# Reading a nanobody interface through its substitutions

A tyrosine sits on one of the target's helices, offering a broad aromatic ring to any side chain that can lie against it. The target is an ASCH domain-containing protein, and the binder is a nanobody.

Target sequence: MLTEKPIIEREKPPKRLRFADPLPELVLSGEKNATWRIDDDKNLQIGDILSLQRMDDTEFGRAEVTGIKDTKFGELTEEDKIGHEKFLSDDDMLRTYSDYYNRAVFLDTSLKIVRFELK

Starting nanobody: QVQLVESGGGLVQPGGSLRLSCAASGSISNLASMGWYRQAPGEQRESVASMLGSTFIWYADSVKGRFTISRDNAKNTVALQMNSLKPEDTAVYYCHAVQSEGSDFILYWGQGTQVTVSS

In silico complex, binder last:
């Protein structure tokens, strides 16, 4: 098969994910190892290396993507919620994500569950 | 576009209490995270307490059980109730907020308010 690597590009830079306070602390403690993303503009895939960053762009860790699942907020299962910060209710969850993404978020809004492991 | 103004600092004896307040004004919609940092002379600035959305609250281990963060959405304020103060809590305390704007985030800092715990 074709196995030739592009000559010009050696190693792809890590894909950057930024986390609002206090999420970096939860990641570093091991309590958080999943992030739910709306409109993944980085095309995250299993095996991708992540640069985990605070909102001031300082890196607090590196990780590898270990799992990807597309779903909707209203279809999240208990398994999907493992390793993610918990919400008091669906209304609380939707409001939090609406503020985080500056857009309306509903139970039928699509999201990508990205699981990762610190390196 | 967002201004953060802290108040409530001062001099207090060990074991005493202070309540810090931070008023946000300007274009204050879509504040994803709000919280408090502190910096003692010669030290790095550290996160003390923060709120993501309206319900997820985090505290640094050094202040758990003594400090309580709260938010008054009607007045666009966030407060830090500091009880059982220790000399180690002496620092300049800064209000911090993260605002969503499109696919970017904007960070805001207050000017800081001095807290001194000394007999």

That tyrosine is the target's Tyr100, initially met by the nanobody's Ala32, Leu52 and Phe105. Residues are numbered sequentially along each chain, not by an antibody scheme, and belong to the nanobody unless assigned to the target.

All structures and binding changes here are computed predictions, not experimental observations. Each mutant was made from, and compared with, the best design so far, called the baseline.

## Glycine at 100

Glycine in place of Ser100, in CDR3, left predicted binding about the same. Serine had hydrogen-bonded to the backbone of target Asp99 and Tyr100, which glycine only grazed. Those bonds apparently added little, perhaps because water could replace them. The baseline stayed.

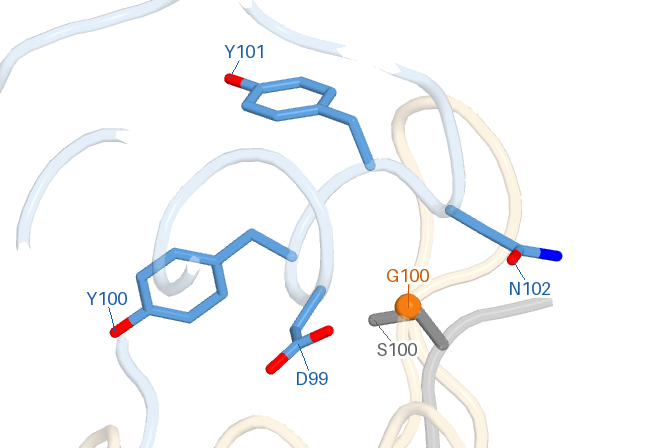
Glycine in place of Ser100 near target Asp99, Tyr100 and Asn102, with the old side chain gray, the new orange and target residues blue. These views use one predicted model apiece and draw its polar contacts as dashes; only those that persist from model to model count as bonds in the text.

## Leucine at 105

With leucine in place of Phe105, in CDR3, the nanobody was predicted to bind far better. Leucine kept the packing against target Met55 and Tyr100 and added a backbone hydrogen bond to target Arg18, while His96 gained contact with target Asp21. A smaller, still greasy side chain may have let the loop settle more closely. This mutant became the baseline.

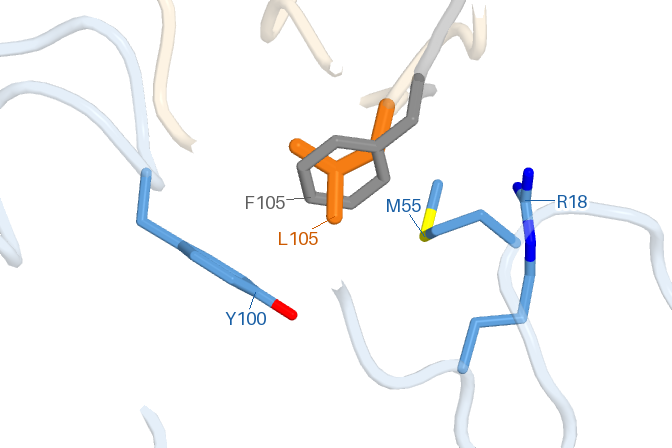
Leucine in place of Phe105, with target Arg18, Met55 and Tyr100.

## Lysine at 50, arginine at 55, glutamine at 100

Lysine in place of Ser50 and arginine in place of Thr55, both in CDR2, plus glutamine in place of Ser100, were predicted to destabilize the complex severely. The small originals had touched target Asp21, Leu88, Asp92, Tyr100 and Asn102. The rejected mutant could not be placed reliably; longer side chains may have crowded the interface, despite the acidic partners nearby.

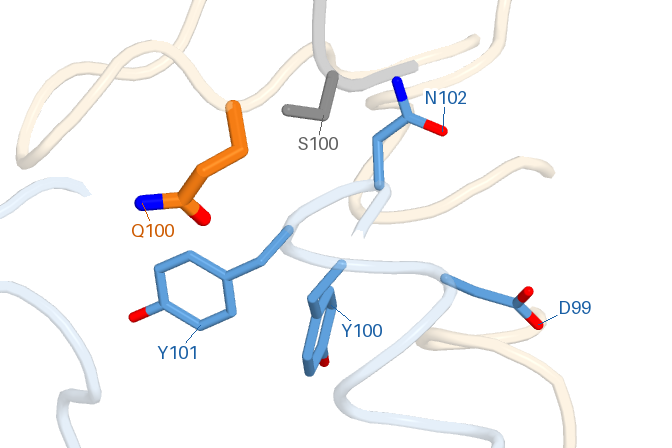
Glutamine in place of Ser100, with target Asp99, Tyr100 and Asn102.

## Asparagine at 96, arginine at 104, histidine at 107

A CDR3 mutant with asparagine in place of His96, arginine in place of Asp104 and histidine in place of Leu107 was predicted to bind far worse, and was dropped. His96 had rested on target Asp21 and Leu107 on target Met55 and Asp56, while Asp104 lacked a steady partner. No dependable arrangement emerged, though a polar ring plausibly suited the methionine poorly.

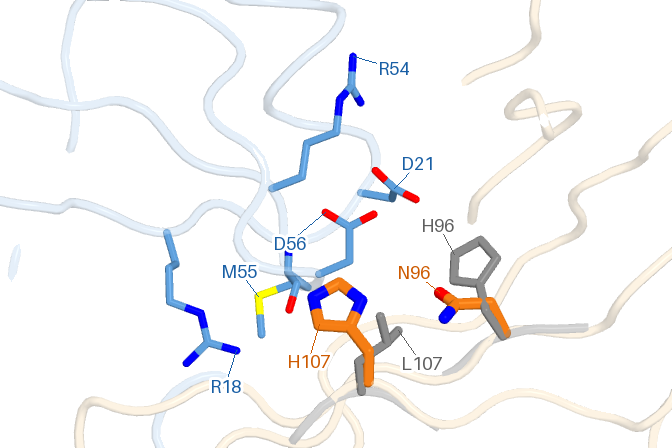
Histidine in place of Leu107 and asparagine in place of His96, overlaid on the earlier design's pose near target Asp21, Met55 and Asp56.

## Valine at 32

Valine in place of Ala32, in CDR1, was predicted to bind worse. It retained alanine's contact with target Tyr100 and reached target Asp99, but Ser100 lost its packing against target Asn102. The extra bulk may have nudged the neighboring loop, so alanine stayed.

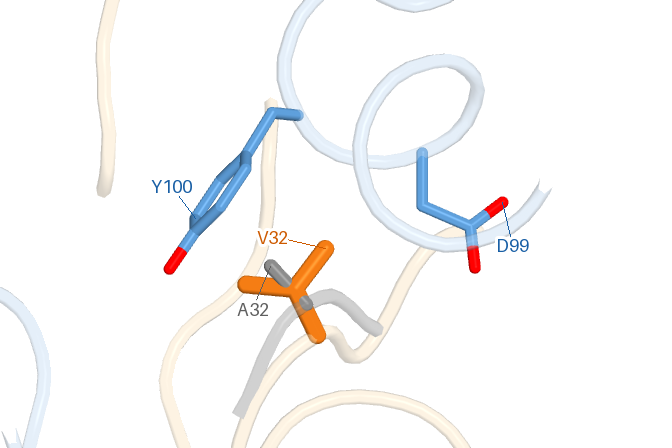
Valine in place of Ala32, with target Asp99 and Tyr100.

## Serine at 30, valine at 52

Serine in place of Asn30 in CDR1, paired with valine in place of Leu52 in CDR2, was predicted to destabilize the complex greatly. Asn30 had touched target Asp99, and Leu52 had spanned target Leu23, Thr96 and Tyr100. Valine may have been too short for that patch, but the mutant's position was too uncertain to tell. Neither substitution was kept.

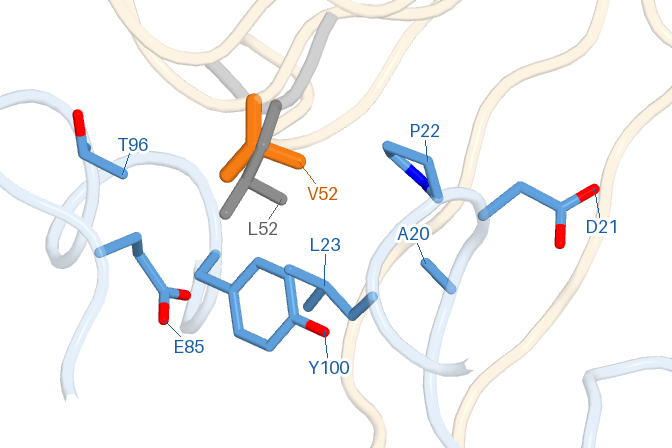
Valine in place of Leu52, with target Leu23, Thr96 and Tyr100.

## Asparagine at 29, tyrosine at 56, tryptophan at 107

The nanobody was predicted to bind much worse with asparagine in place of Ser29, tyrosine in place of Phe56 and tryptophan in place of Leu107, one in each CDR. Ser29 had no regular contact, Phe56 had lain against target Pro22, Leu26 and Glu85, and Leu107 against target Met55 and Asp56. Either enlarged side chain might have been hard to accommodate. No convincing complex was found, and the baseline held.

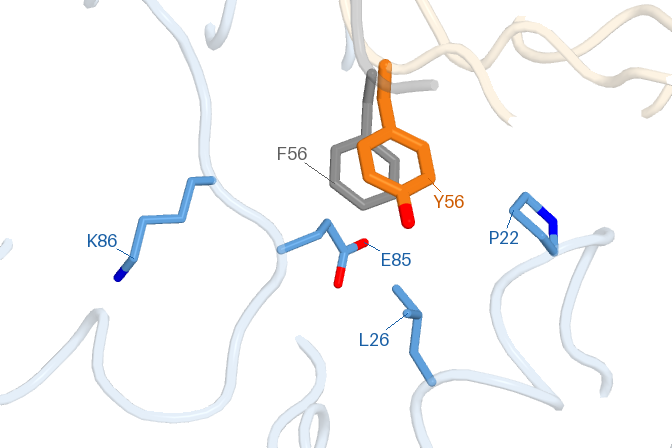
Tyrosine in place of Phe56, with target Pro22, Leu26 and Glu85.

## Isoleucine at 31 and 56, threonine at 33

Isoleucine in place of Leu31 and threonine in place of Ser33, in CDR1, plus isoleucine in place of Phe56, in CDR2, were predicted to stabilize the complex greatly. Position 31 still only brushed target Asp99. Threonine preserved serine's hydrogen bond to the backbone of target Asp21 and added packing there. Ile56 kept target Pro22 and Glu85, trading target Leu26 for Phe87.

Elsewhere, Asn30 and Gly102 engaged target Asn102, and Ser100 switched its backbone partner from target Tyr100 to Asp99. The branched side chains may have fitted more snugly, though none can take individual credit. All three entered the baseline.

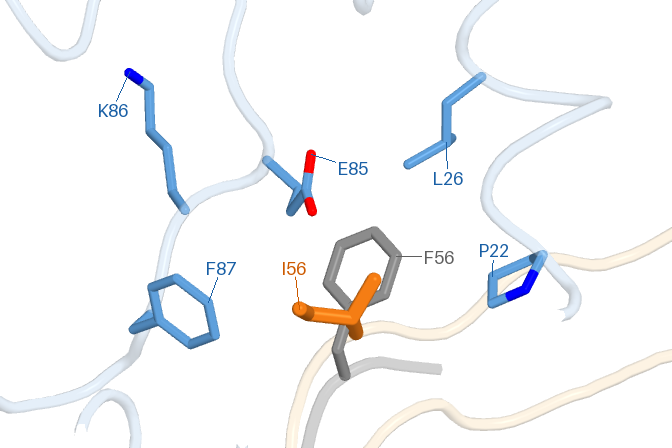
Isoleucine in place of Phe56, with target Pro22, Leu26, Glu85 and Phe87.

## Valine at 56, glycine at 100, arginine at 102

Predicted binding hardly moved with valine in place of Ile56, glycine in place of Ser100 and arginine in place of Gly102. Valine kept isoleucine's partners. The two CDR3 positions lost their hydrogen bonds to target Asp99 and Asn102, while Asp104 gained a salt bridge with target Arg18 and Ala32 reached target Asp99. Gains and losses may have cancelled, and the baseline was unchanged.

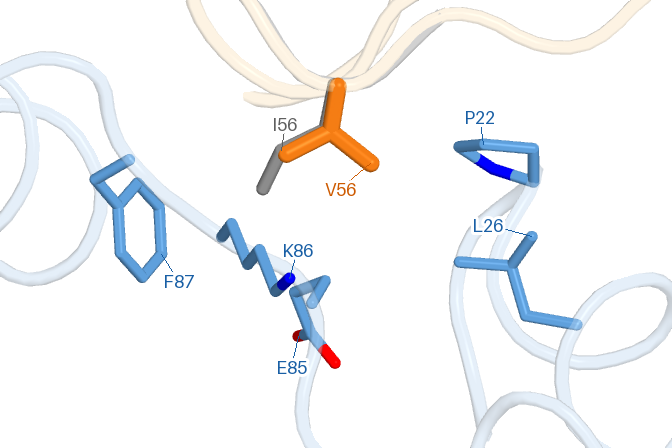
Valine in place of Ile56, with target Pro22, Glu85 and Phe87.

## Phenylalanine at 107

On its own, phenylalanine in place of Leu107 was predicted to bind far worse. Leucine's CDR3 contacts with target Met55 and Asp56 gave way to no trustworthy arrangement. Histidine and tryptophan had also appeared here in poorly ranked mutants, suggesting that rings fit badly. Leucine stayed.

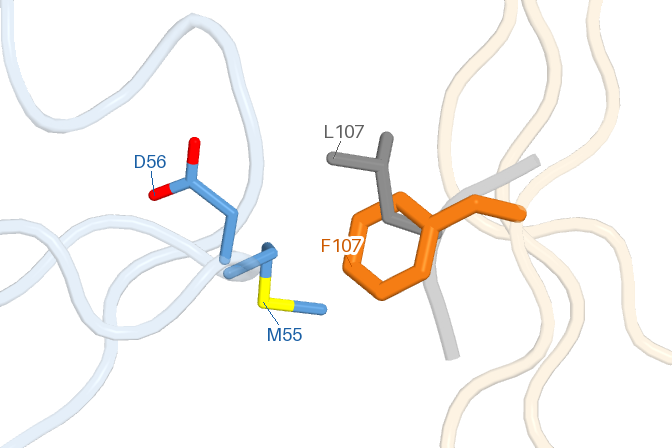
Phenylalanine in place of Leu107, with target Met55 and Asp56.

## Glutamate at 52, lysine at 102, tyrosine at 105

Glutamate in place of Leu52, lysine in place of Gly102 and tyrosine in place of Leu105 were predicted to destabilize the complex sharply. Both leucines had flanked target Tyr100, and Gly102's backbone had bonded to target Asn102. The discarded mutant had no clear docking position. Burying a charge at 52 or restoring a ring at 105 could each have been costly.

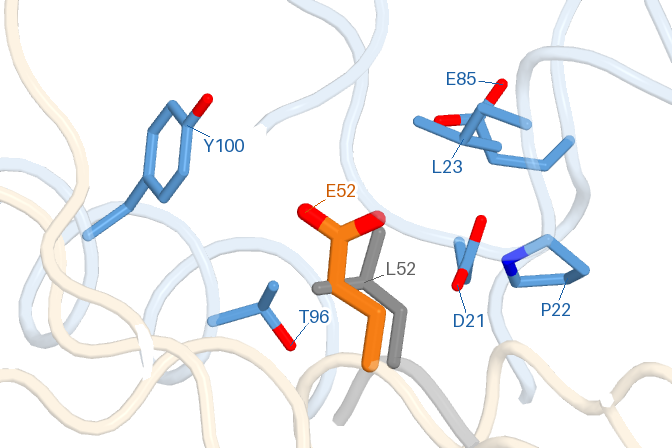
Glutamate in place of Leu52, with target Leu23, Thr96 and Tyr100.

## Tyrosine at 32, valine at 33

A CDR1 mutant carrying tyrosine in place of Ala32 and valine in place of Thr33 was predicted to bind far worse. Tyrosine demanded more room beside target Tyr100, and valine lacked the hydroxyl that could bond to the backbone of target Asp21. With the complex unresolved, either remained a suspect, and both were dropped.

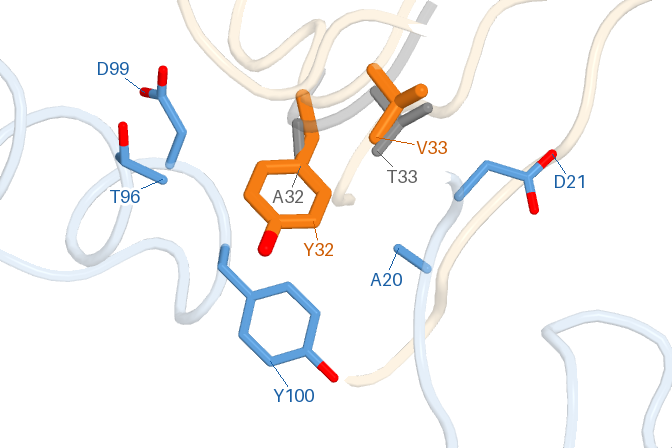
Tyrosine in place of Ala32 and valine in place of Thr33, with target Asp21 and Tyr100.

## Tyrosine at 52

Tyrosine in place of Leu52 was predicted to destabilize the complex severely. The CDR2 leucine had nestled among target Leu23, Thr96 and Tyr100, where a large, rigid ring probably could not fit. No credible binding mode appeared, so leucine remained.

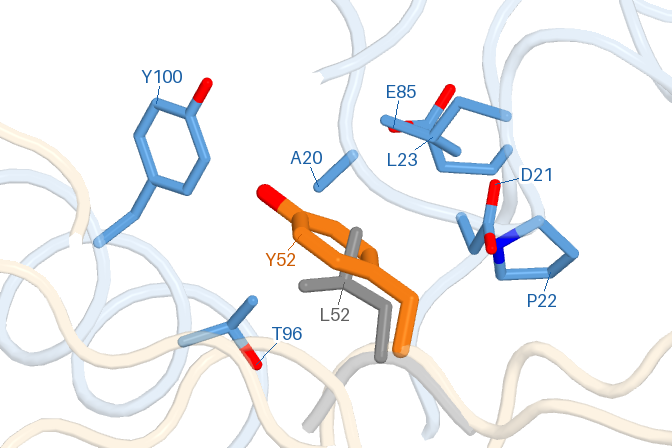
Tyrosine in place of Leu52, with target Leu23, Thr96 and Tyr100.

## Arginine at 30, serine at 55

With arginine in place of Asn30 and serine in place of Thr55, the mutant was predicted to bind better. In CDR1, arginine kept asparagine's hydrogen bond to target Asn102, added one to target Ser98 and formed a salt bridge with target Asp99. In CDR2, serine retained the bond to target Asp92 and gained one to the backbone of target Leu88, plus contact with target Phe87. Ser100 lost a bond to target Asn102. Either substitution might explain the gain, and both joined the baseline.

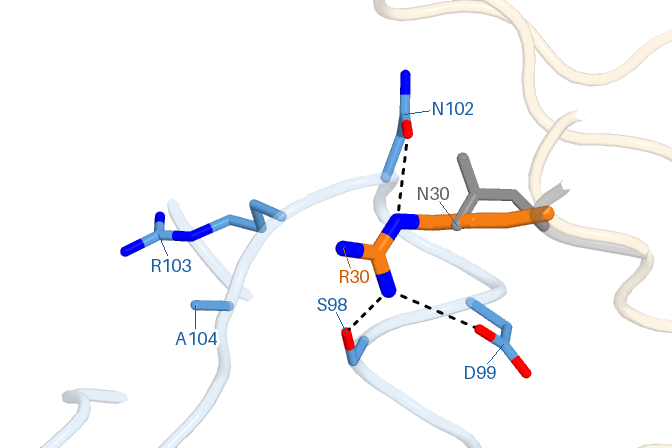
Arginine in place of Asn30, with target Ser98, Asp99 and Asn102.

## Isoleucine at 52

The nanobody was predicted to bind worse with isoleucine in place of Leu52. Isoleucine held on to target Leu23 and Tyr100 but left target Thr96 for Asp21 and Pro22, and Thr33 lost its hold on target Asp21. Branching nearer the backbone seemingly disturbed the fit, so leucine was retained.

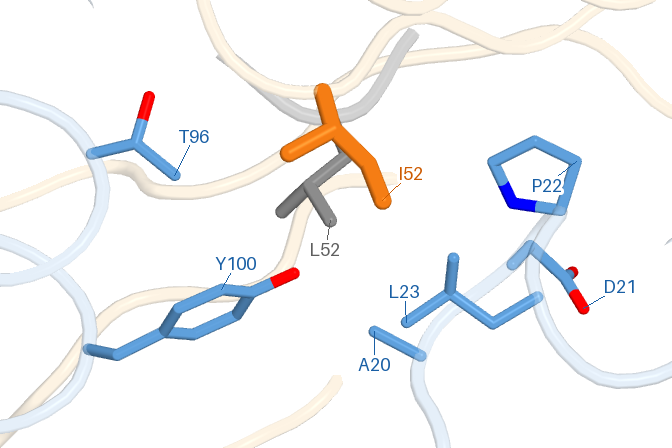
Isoleucine in place of Leu52, with target Asp21, Pro22, Leu23, Thr96 and Tyr100.

## Serine at 30

Serine in place of Arg30 was predicted to bind about equally well. It still touched target Asp99 and bonded to target Asn102, but the salt bridge and target Ser98 contacts disappeared, and some CDR3 contacts shifted. The salt bridge thus looked dispensable, hinting that Ser55 contributed to the earlier gain. The baseline kept arginine.

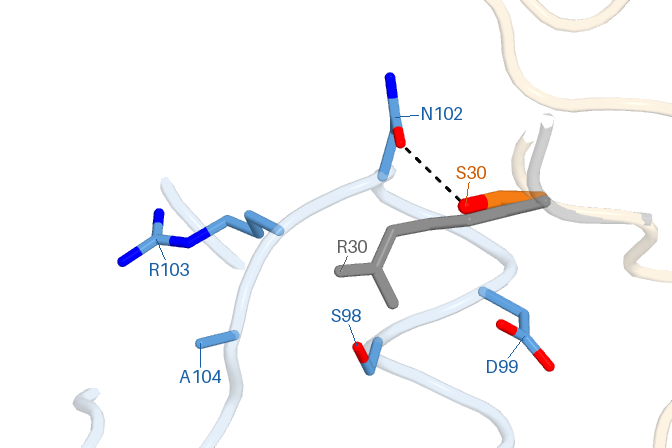
Serine in place of Arg30, with target Ser98, Asp99 and Asn102.

## Leucine at 50, glutamine at 53

Leucine in place of Ser50 and glutamine in place of Gly53, both in CDR2, were predicted to destabilize the complex badly. Serine had only skimmed target Asp21 and Pro22, and glycine target Thr96. Light contact need not mean spare room, though the mutant could not be positioned well enough to show a clash. It was rejected.

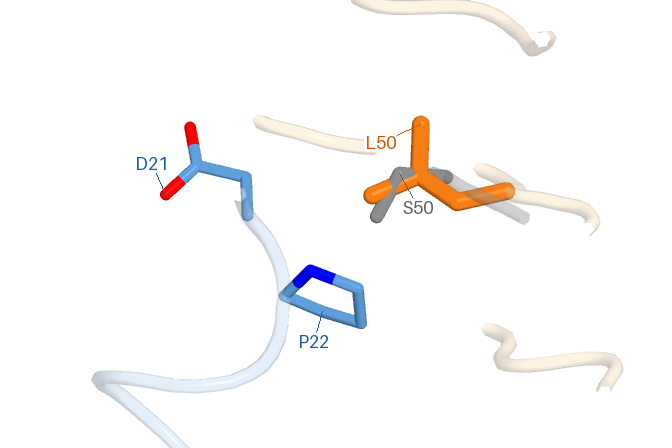
Leucine in place of Ser50, with target Asp21 and Pro22.

## The resulting design

The best design carried Arg30, Ile31, Thr33, Ser55, Ile56 and Leu105. It was predicted to bind far better than the starting nanobody, with a confidently modelled interface.

Final sequence: QVQLVESGGGLVQPGGSLRLSCAASGSISRIATMGWYRQAPGEQRESVASMLGSSIIWYADSVKGRFTISRDNAKNTVALQMNSLKPEDTAVYYCHAVQSEGSDLILYWGQGTQVTVSS

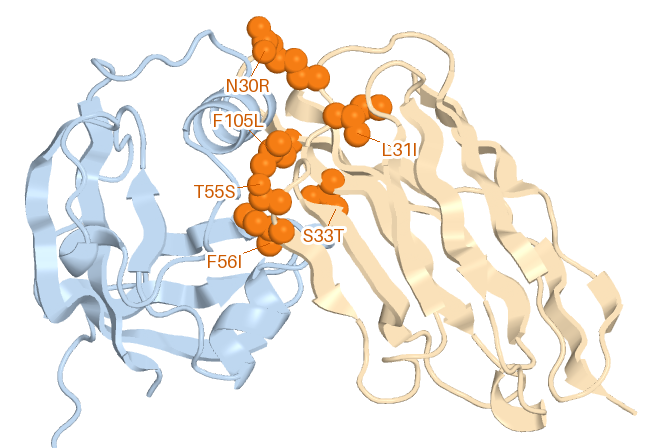
The final complex, with the target pale blue, the nanobody pale orange and substituted side chains as orange spheres.

## What this target wants

The predictions favor compact hydrophobic side chains around target Tyr100 and Met55: alanine at 32 and leucine at 52, 105 and 107. At 56, isoleucine or probably valine suits the surface of target Pro22 and Phe87, alongside Trp58.

Polar contacts frame this core. Thr33, His96 and the framework's Tyr37 hydrogen-bond to target Asp21, while a small hydroxyl side chain at 55 reaches target Asp92 and Leu88. Position 30 accepts arginine or serine beside target Asn102, and position 100 tolerates glycine.

The predictions argue against aromatic rings at 52, 105 and 107, extra bulk at 32, and even isoleucine at 52. Enlarging 50 or 53 also looks risky, though that was tried only in combinations. Throughout, shape appeared to matter more than added size or charge.